# Building a Minibinder Interface on Ribonuclease VapC

The target is Ribonuclease VapC from Streptomyces.

Target sequence: MSMAAYLIDTSALVRILKRPARALWEKPLEEGLIARCPLTEVEFLYSARNAEDRAELVRDLDAVFGWTPLDDRAVTRAWDVQRELTEKGRHRCAGAVDLLVAATAELQGLTVLHYDNDFETIASVTGQPTQWLAAPGTL

Starting minibinder sequence: MSRSSRSSRRSRARIDRALDRIGARLARVLSEVLAFLRRARRNGVAFDDDSPSGRLLRGNRFLRKLFHDSDSDRFIDDIIADYARYRRRRS

Structure prediction before any mutation:
Amino acid sequence: MSMAAYLIDTSALVRILKRPARALWEKPLEEGLIARCPLTEVEFLYSARNAEDRAELVRDLDAVFGWTPLDDRAVTRAWDVQRELTEKGRHRCAGAVDLLVAATAELQGLTVLHYDNDFETIASVTGQPTQWLAAPGTL
Amino acid sequence: MSRSSRSSRRSRARIDRALDRIGARLARVLSEVLAFLRRARRNGVAFDDDSPSGRLLRGNRFLRKLFHDSDSDRFIDDIIADYARYRRRRS
Repeated sequence: MSMAAYLIDTSALVRILKRPARALWEKPLEEGLIARCPLTEVEFLYSARNAEDRAELVRDLDAVFGWTPLDDRAVTRAWDVQRELTEKGRHRCAGAVDLLVAATAELQGLTVLHYDNDFETIASVTGQPTQWLAAPGTL
Repeated sequence: MSRSSRSSRRSRARIDRALDRIGARLARVLSEVLAFLRRARRNGVAFDDDSPSGRLLRGNRFLRKLFHDSDSDRFIDDIIADYARYRRRRS
């Protein structure tokens, strides 16, 4: 249960739903190695049509992904990373949600599992581990 | 019949069913947003921020990123097609 190694962001979450990405990540999914955080979950739950639909989606997400809370320190870390990106002229390459997800993964020792180059941009400053769900351009 | 794979198969089946249900939901949402966008284009008017689909798109940055990025068009079409194969029985 608390064996997660990856924090999945929304870009990867929507793509892991189908082949080929589902097949590539079958074993980590079975082993409970992939967690989601509240920001990714709230973002996805916004699409629910009503309370029953929302509850079903929560159950399905729980069946597939572990859960990691937003780190208490993530806002400060995201602020610092945004400052460093701005000094390099790249602050618009990573939005606030991406910065908070990346900061939580960094602080919790998890690899960001993504399909969004913004996380590579963030990692260019932080040095944190990131992982493309699959090679860019193949999904 | 390998006994070592029995537990994996059961766990895999639960994960697959959950992913299929999540995928069916995403496909339905994407279909609704596509229909909304086609109607807006056909009528030559700006997005109706008050419609259910307009509010969904405005409130969800992930959806906006998908529909803004033409590189995601194939993904959108593919997941809608896959939804047809995994749709839960309507009844």

Every structure and every binding outcome described here is a computed prediction from models of the two proteins together, not a laboratory measurement.

## Helix 3 beside the target's acidic cluster

Trial 1 combines K65E + L66F on the binder's third helix. In the starting design, the first baseline, the binder's Lys65 forms salt bridges with the target's Asp98, Asp116 and Asp118, while its neighbor Leu66 only grazes the target's Arg15. The pair is predicted to destabilize the complex severely, so the baseline stays as it was. Glu65 now lies against the target's Ser11 and pairs with Arg15, and Phe66 reaches Val14. A likely reason is charge: an acid has replaced the base that faced three aspartates. The pair alone cannot say how much Phe66 adds.

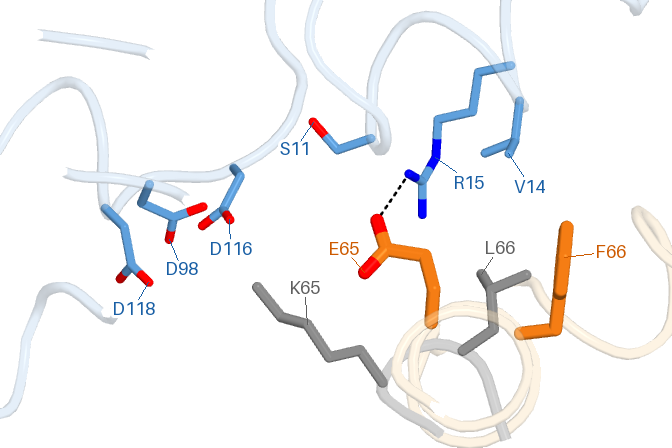
K65E and L66F, with the old side chains in gray, the new ones in orange and the target's Ser11, Val14, Arg15, Asp98, Asp116 and Asp118 in blue. Only one of the repeated predictions is pictured each time, with dashes for its possible hydrogen bonds; some don't hold up in repeat predictions, and the text doesn't count them.

## The outer turns of helix 1, and position 61

Trial 2 makes R12S + R28K on the binder's first helix. Arg12 forms salt bridges with the target's Glu26 and Glu30, with the target's Lys27 close by. Arg28 lies against the target's Arg49, a neighbor of like charge. The double substitution is predicted to bind worse, and the baseline is kept. Ser12 still hydrogen-bonds to both glutamates, and Lys28 sits against Arg49 much as arginine did. The loss may come from position 12, where a neutral side chain cannot form a salt bridge, though the two changes were not separated.

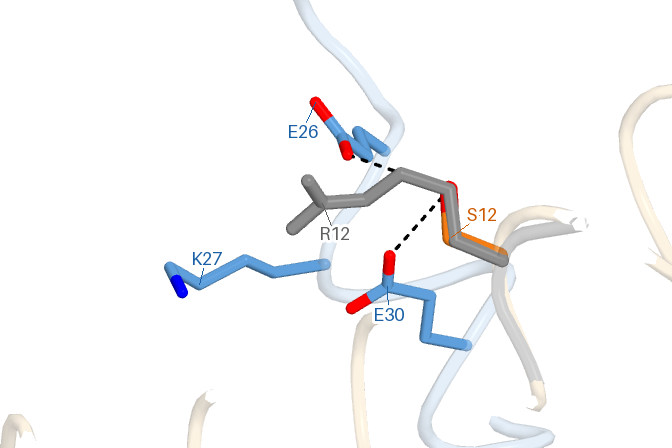
R12S beside the target's Glu26, Lys27 and Glu30.

Trial 3 tests R14Y + D16R. The binder's Arg14 has only a slight contact with the target's Ala63, whereas Asp16 forms a salt bridge with the target's Arg22. The modelled interaction is essentially unchanged, and the baseline stands. Tyr14 now rests on Ala63. Arg16 forms salt bridges with the target's Glu26 and Glu30, and its backbone hydrogen-bonds to Arg22. Meanwhile the binder's Arg12 loses its hold on Glu26. Perhaps the new charge pairs roughly repay the old ones.

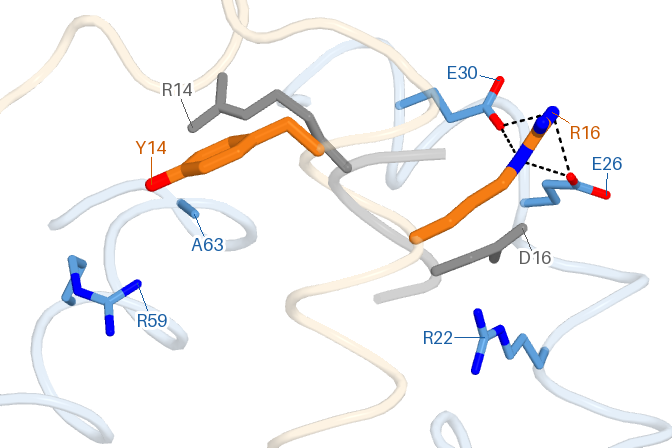
R14Y and D16R near the target's Arg22, Glu26, Glu30, Arg59 and Ala63.

Trial 4 returns to helix 3 with a single substitution, R61I. The binder's Arg61 forms salt bridges with the target's Glu43 and Asp98 and lies along Val97. Swapping this charged residue for a greasy one is predicted to make almost no difference, and the baseline does not change. Ile61 keeps only faint contact with Glu43 and Val97. Elsewhere, the binder's Val29 gains contact with the target's Ser47, and the backbone of Phe62 hydrogen-bonds to Glu43. The lost salt bridges would suggest a cost, so the contacts do not fully explain this result.

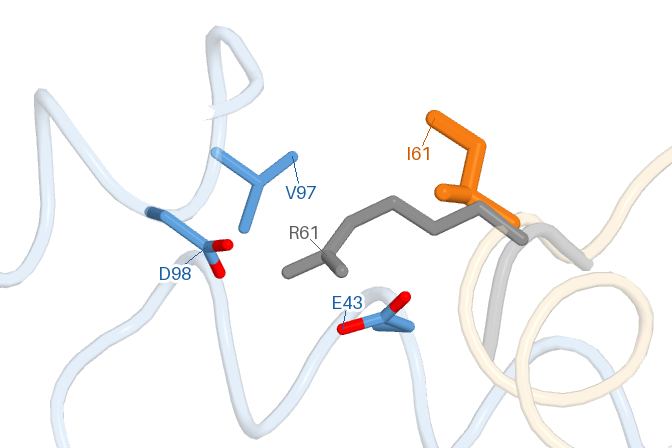
R61I near the target's Glu43, Val97 and Asp98.

Trial 5 places two aromatic residues side by side on helix 1, I15Y + D16Y. The binder's Ile15 sits against the target's Leu29, Glu30 and Val64, and Asp16 again starts from its salt bridge with Arg22. The modelled interaction gets weaker, leaving the baseline in place. Tyr15 keeps all of its predecessor's contacts, while Tyr16 hydrogen-bonds to the target's Glu26 instead of pairing with Arg22. The binder also shifts on the target. One plausible factor is that Tyr16 carries no charge to replace the lost salt bridge, whereas Arg16 in trial 3 formed new ones. The share due to Tyr15 is unknown.

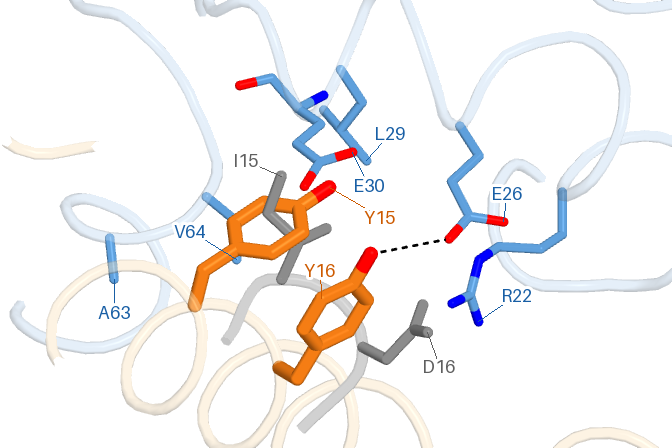
I15Y and D16Y around the target's Arg22, Glu26, Leu29, Glu30, Ala63 and Val64.

## The middle of helix 1, the loop and helix 4

Trial 6 is G23A, in the middle of the binder's helix 1. Gly23 has no side chain beyond hydrogen and only brushes the target's Leu17. This substitution is predicted to stabilize the complex, and the design carrying Ala23 becomes the new baseline. Ala23 now rests on Leu17. Away from the site, the binder's Val29 touches the target's Ser47 and Tyr83 hydrogen-bonds to Arg22. The added methyl group probably helps by giving nonpolar Leu17 a nonpolar partner.

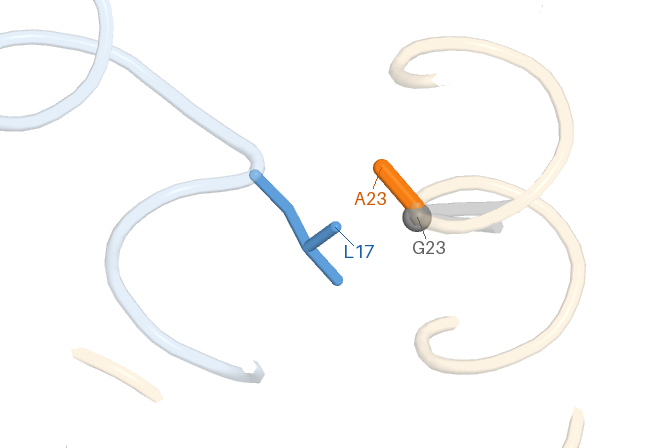
G23A facing the target's Leu17.

Trial 7 joins N60S + S72L. In the new baseline, the binder's loop residue Asn60 lies against the target's Tyr46, and Ser72 on helix 4 hydrogen-bonds to the target's Arg15. The pair is expected to hurt binding, so the Ala23 design remains the baseline. Ser60 keeps its place on Tyr46, but Leu72 has just a faint contact with Arg15. The binder's Leu19 also loses Leu17, and Tyr83 loses its hydrogen bond to Arg22. Leucine's side chain cannot form the hydrogen bond that serine made, which may account for part of the loss.

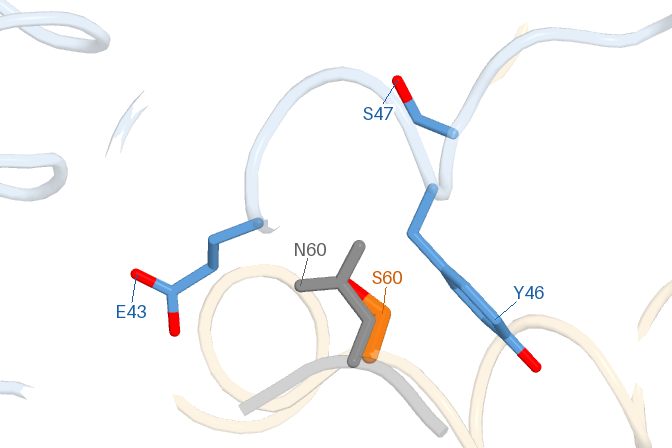
N60S near the target's Glu43, Tyr46 and Ser47.

## Helix 3 on the Ala23 baseline

Trial 8 tests L66F alone, now alongside Ala23. As before, the binder's Leu66 barely reaches the target's Arg15. The substitution is predicted to bind worse, and the baseline holds. Phe66 gains contact with the target's Val14, yet the binder's Phe62 loses the target's Phe44 and Tyr83 loses its hydrogen bond to Arg22. The larger ring may disturb its neighbors more than its own new contact repays. The result also suggests that Phe66 could have contributed to the loss in trial 1.

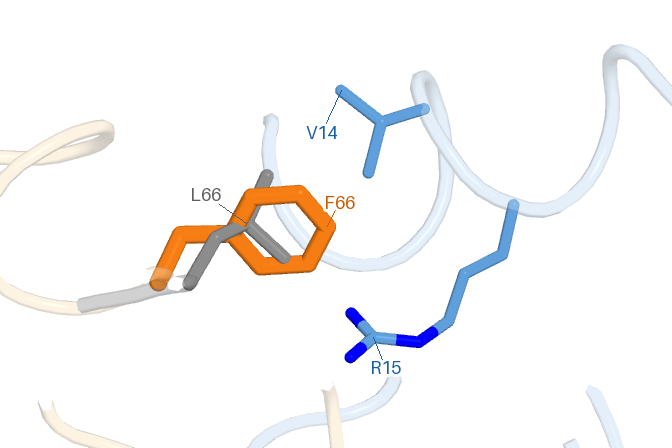
L66F beside the target's Val14 and Arg15.

Trial 9 combines E32D + F62E. The binder's Glu32 has no steady contact with the target. Phe62 is quite different: it sits against the target's Thr10, Val14, Glu43 and Phe44. The modelled interaction becomes weaker, and the baseline is retained. Asp32 remains without a steady contact, while Glu62 keeps only Thr10 and comes close to the target's Asp9, Glu43, Asp98 and Asp116. Repulsion between like charges is a probable cause, with position 62 the likelier source because position 32 touches nothing.

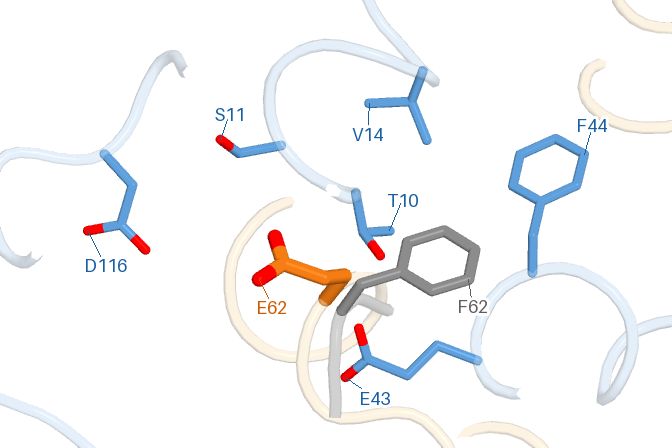
F62E among the target's Thr10, Ser11, Val14, Glu43, Phe44 and Asp116.

Trial 10 makes the conservative substitution R61K. Arg61 on the binder pairs with the target's Glu43 and Asp98 and lies against Val97. Although the positive charge is preserved, the complex is predicted to be strongly destabilized, and the baseline does not move. Lys61 keeps the salt bridge with Asp98 but loses Glu43 and Val97. The binder's Leu19 and Leu26 both lose contact with the target's Leu17. Ile61 also gave up the salt bridges in trial 4 without a predicted penalty, so the local contacts do not explain the size of this loss.

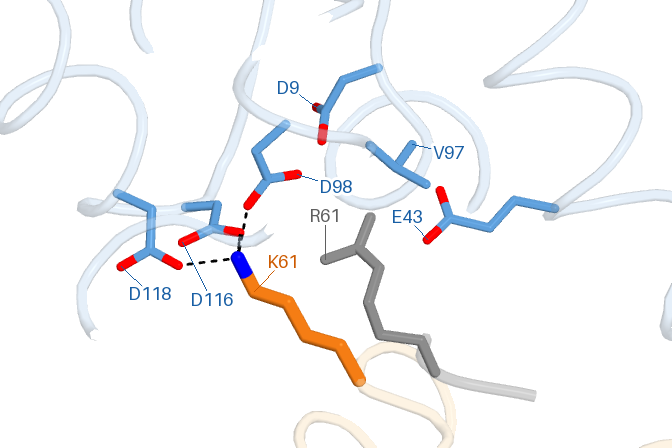
R61K near the target's Asp9, Glu43, Val97, Asp98, Asp116 and Asp118.

## The nonpolar face of helix 1

Trial 11 trims a side chain with L19V. The binder's Leu19 touches the target's Leu17, Arg22 and Val64. The substitution is predicted to bind far worse, and the baseline is unchanged. Val19 still touches the same three residues, but the binder's Ile15 loses the target's Leu29 and Val64, and Ala23 loses Leu17. The contacts at position 19 itself do not account for such a large effect.

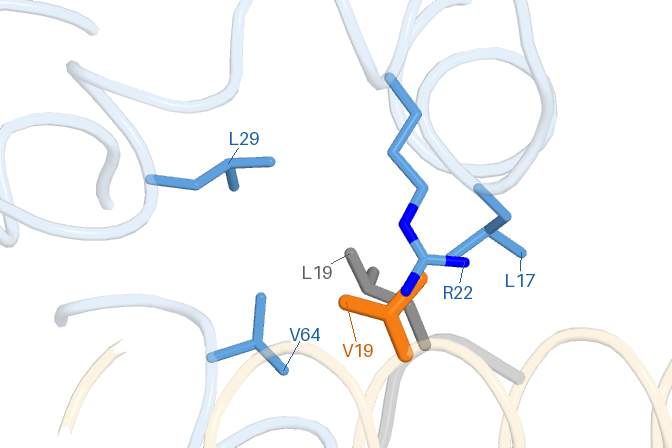
L19V near the target's Leu17, Arg22, Leu29 and Val64.

Trial 12 enlarges two side chains, A18L + L26F. The binder's Ala18 lies against the target's Asp60, and Leu26 against Val14 and Leu17. The pair is predicted to destabilize the complex greatly, so neither substitution is carried forward. Leu18 spreads onto Ala63 and Val64, and Phe26 adds Phe44. However, the binder's Ile15 loses Leu29 and Val64, and Leu19 loses Leu17. Added bulk may have pushed these neighbors out of place, but the pair does not show which residue is responsible.

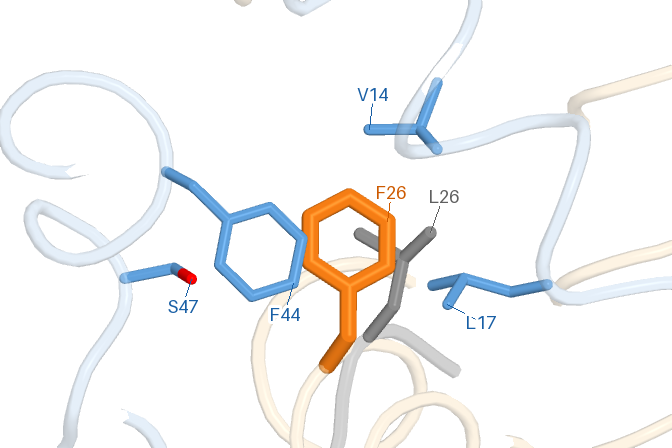
L26F near the target's Val14, Leu17, Phe44 and Ser47.

Trial 13 pairs the same L26F with N60S. Leu26 again starts on the target's Val14 and Leu17, and Asn60 on Tyr46. This combination is predicted to stabilize the complex, and the design with Ala23, Phe26 and Ser60 becomes the baseline. Phe26 keeps its old contacts and adds the target's Phe44, while Ser60 stays on Tyr46. The binder's Phe62 gives up Phe44. Broader nonpolar contact from the aromatic ring is a reasonable explanation, although Ser60's share is not isolated. The contrast with trial 12 casts suspicion on Leu18.

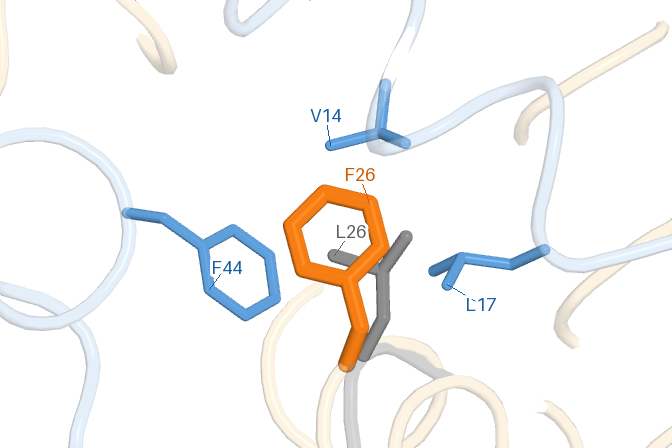
L26F against the target's Val14, Leu17 and Phe44.

Trial 14 combines L19V + R61D. The binder's Leu19 still touches the target's Leu17, Arg22 and Val64, but in this baseline Arg61 makes only marginal contact with Asp98. The predicted binding is about the same, and the baseline stays. Val19 keeps its contacts and Asp61 has none that are steady. The binder's Ile15 again loses Leu29 and Val64, and Asp82 loses its salt bridge with the target's Lys18. These losses do not explain the unchanged result, which also differs from that of L19V in trial 11.

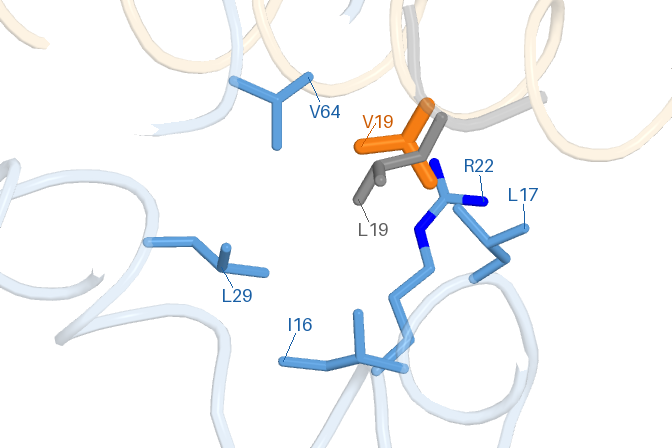
L19V near the target's Ile16, Leu17, Arg22, Leu29 and Val64.

Trial 15 brings in two isoleucines, L19I + K65I. Leu19 has the contacts just described, and the binder's Lys65 forms salt bridges with the target's Asp116 and Asp118. The modelled interaction gets much weaker, and the baseline survives. Ile19 preserves its predecessor's contacts, whereas Ile65 touches only Ser11. A likely contributor is the loss of Lys65's positive charge, since isoleucine cannot pair with the aspartates. Position 19 may also matter.

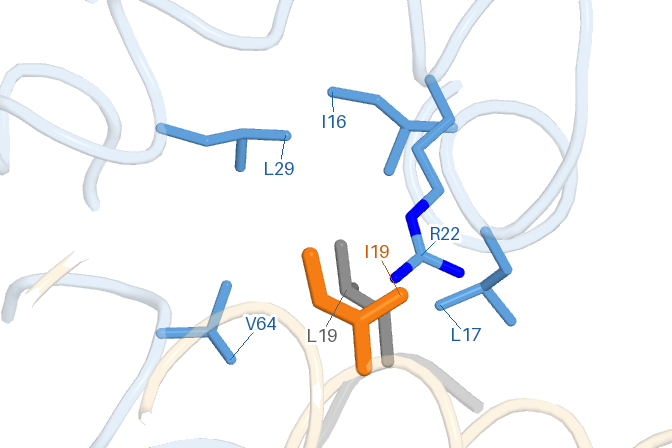
L19I near the target's Ile16, Leu17, Arg22, Leu29 and Val64.

## The basic edge and far end of helix 1

Trial 16 removes two arginines with R21V + R25F. The binder's Arg21 forms a salt bridge with the target's Asp60. Arg25 pairs with Asp53, Glu56 and Asp60 and also lies against Leu57. The double substitution is predicted to bind far worse, and the baseline remains. The model no longer places the binder reliably, so new contacts cannot be described. Losing both positive charges opposite an acidic surface is a plausible cause.

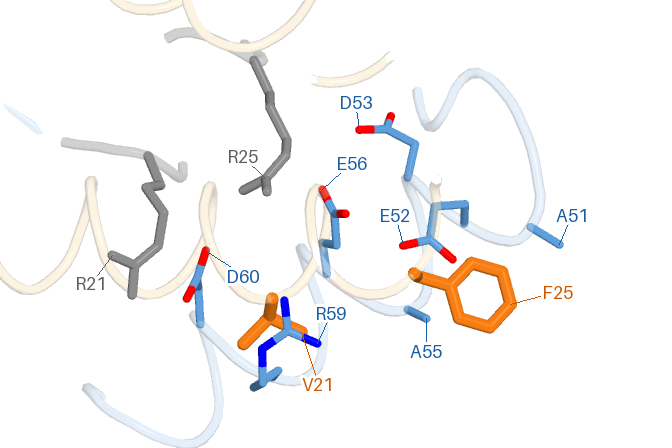
R21V and R25F, laid onto the earlier design's pose, near the target's Ala51, Glu52, Asp53, Ala55, Glu56, Arg59 and Asp60.

Trial 17 changes R3L near the start of helix 1. The binder's Arg3 has no steady contact with the target. The substitution is expected neither to help nor to hurt appreciably, and the baseline is kept. Leu3 makes no steady contact either, which fits a position away from the interface.

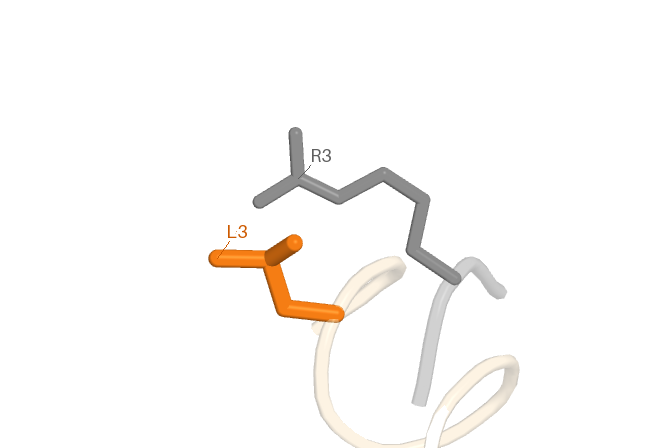
R3L, with the old binder laid onto the new pose and no target residue close enough to be drawn.

Trial 18 tests A23R + R25H. The binder's Ala23 rests on the target's Leu17, and Arg25 holds its acidic partners Asp53, Glu56 and Asp60. Predicted binding is nearly level with the baseline, which is not replaced. Arg23 still touches Leu17 but comes near the like-charged Arg22. His25 loses the salt bridges, yet lies against Phe44, Ser47 and Leu57 and hydrogen-bonds to Ser47. Those new contacts may offset the lost charge pairs.

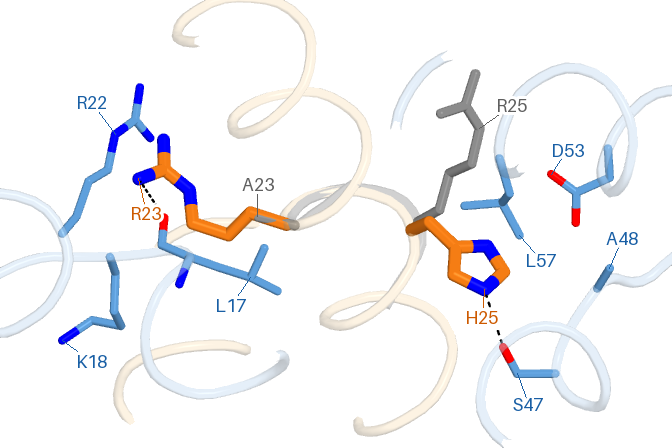
A23R and R25H near the target's Leu17, Lys18, Arg22, Ser47, Ala48, Asp53 and Leu57.

The best design overall is the one from trial 13, which carries G23A + L26F + N60S and is predicted to bind better than the starting design.

Final minibinder sequence: MSRSSRSSRRSRARIDRALDRIAARFARVLSEVLAFLRRARRNGVAFDDDSPSGRLLRGSRFLRKLFHDSDSDRFIDDIIADYARYRRRRS

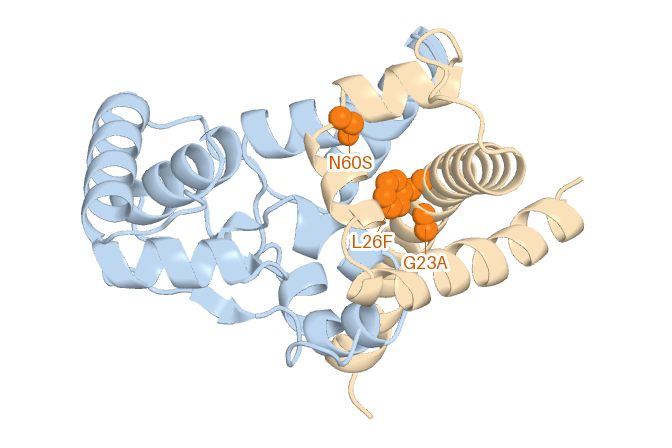
The whole final complex, with the target in pale blue, the binder in pale orange and the side chains that differ from the start as orange spheres.

## What this target wants from a binder

The predictions favor a nonpolar stripe along helix 1. A small nonpolar residue at position 23 suits the target's Leu17, and G23A is the clearest single gain. An aromatic residue at 26 can span Val14, Leu17 and Phe44, though its benefit appeared together with Ser60. Leucine at 19 is the safer choice, since valine alone was costly, but valine alongside Asp61 was not. Keeping Ala18 small also seems prudent, although Leu18 was tested only in a pair.

Around that stripe, charge should complement the target. Lys65 suits Asp116 and Asp118, and both pairs that removed it were predicted to do much worse. Arg12 suits Glu26 and Glu30, while Arg21 and Arg25 face Asp53, Glu56 and Asp60. Avoid removing both of those last two together; histidine at 25 appears tolerable while Arg21 remains. Position 16 can apparently carry either charge, but tyrosine there, paired with Tyr15, did worse.

On helix 3, the predictions favor keeping Phe62 nonpolar, away from added negative charge, and leaving Leu66 no larger than it is. Ser72 is worth keeping for its hydrogen bond to Arg15, with the caution that its replacement was tested only alongside Ser60. Position 61 follows no simple rule: isoleucine was tolerated, as was aspartate beside Val19, yet lysine was not. Position 3 offers little leverage because it does not reach the target.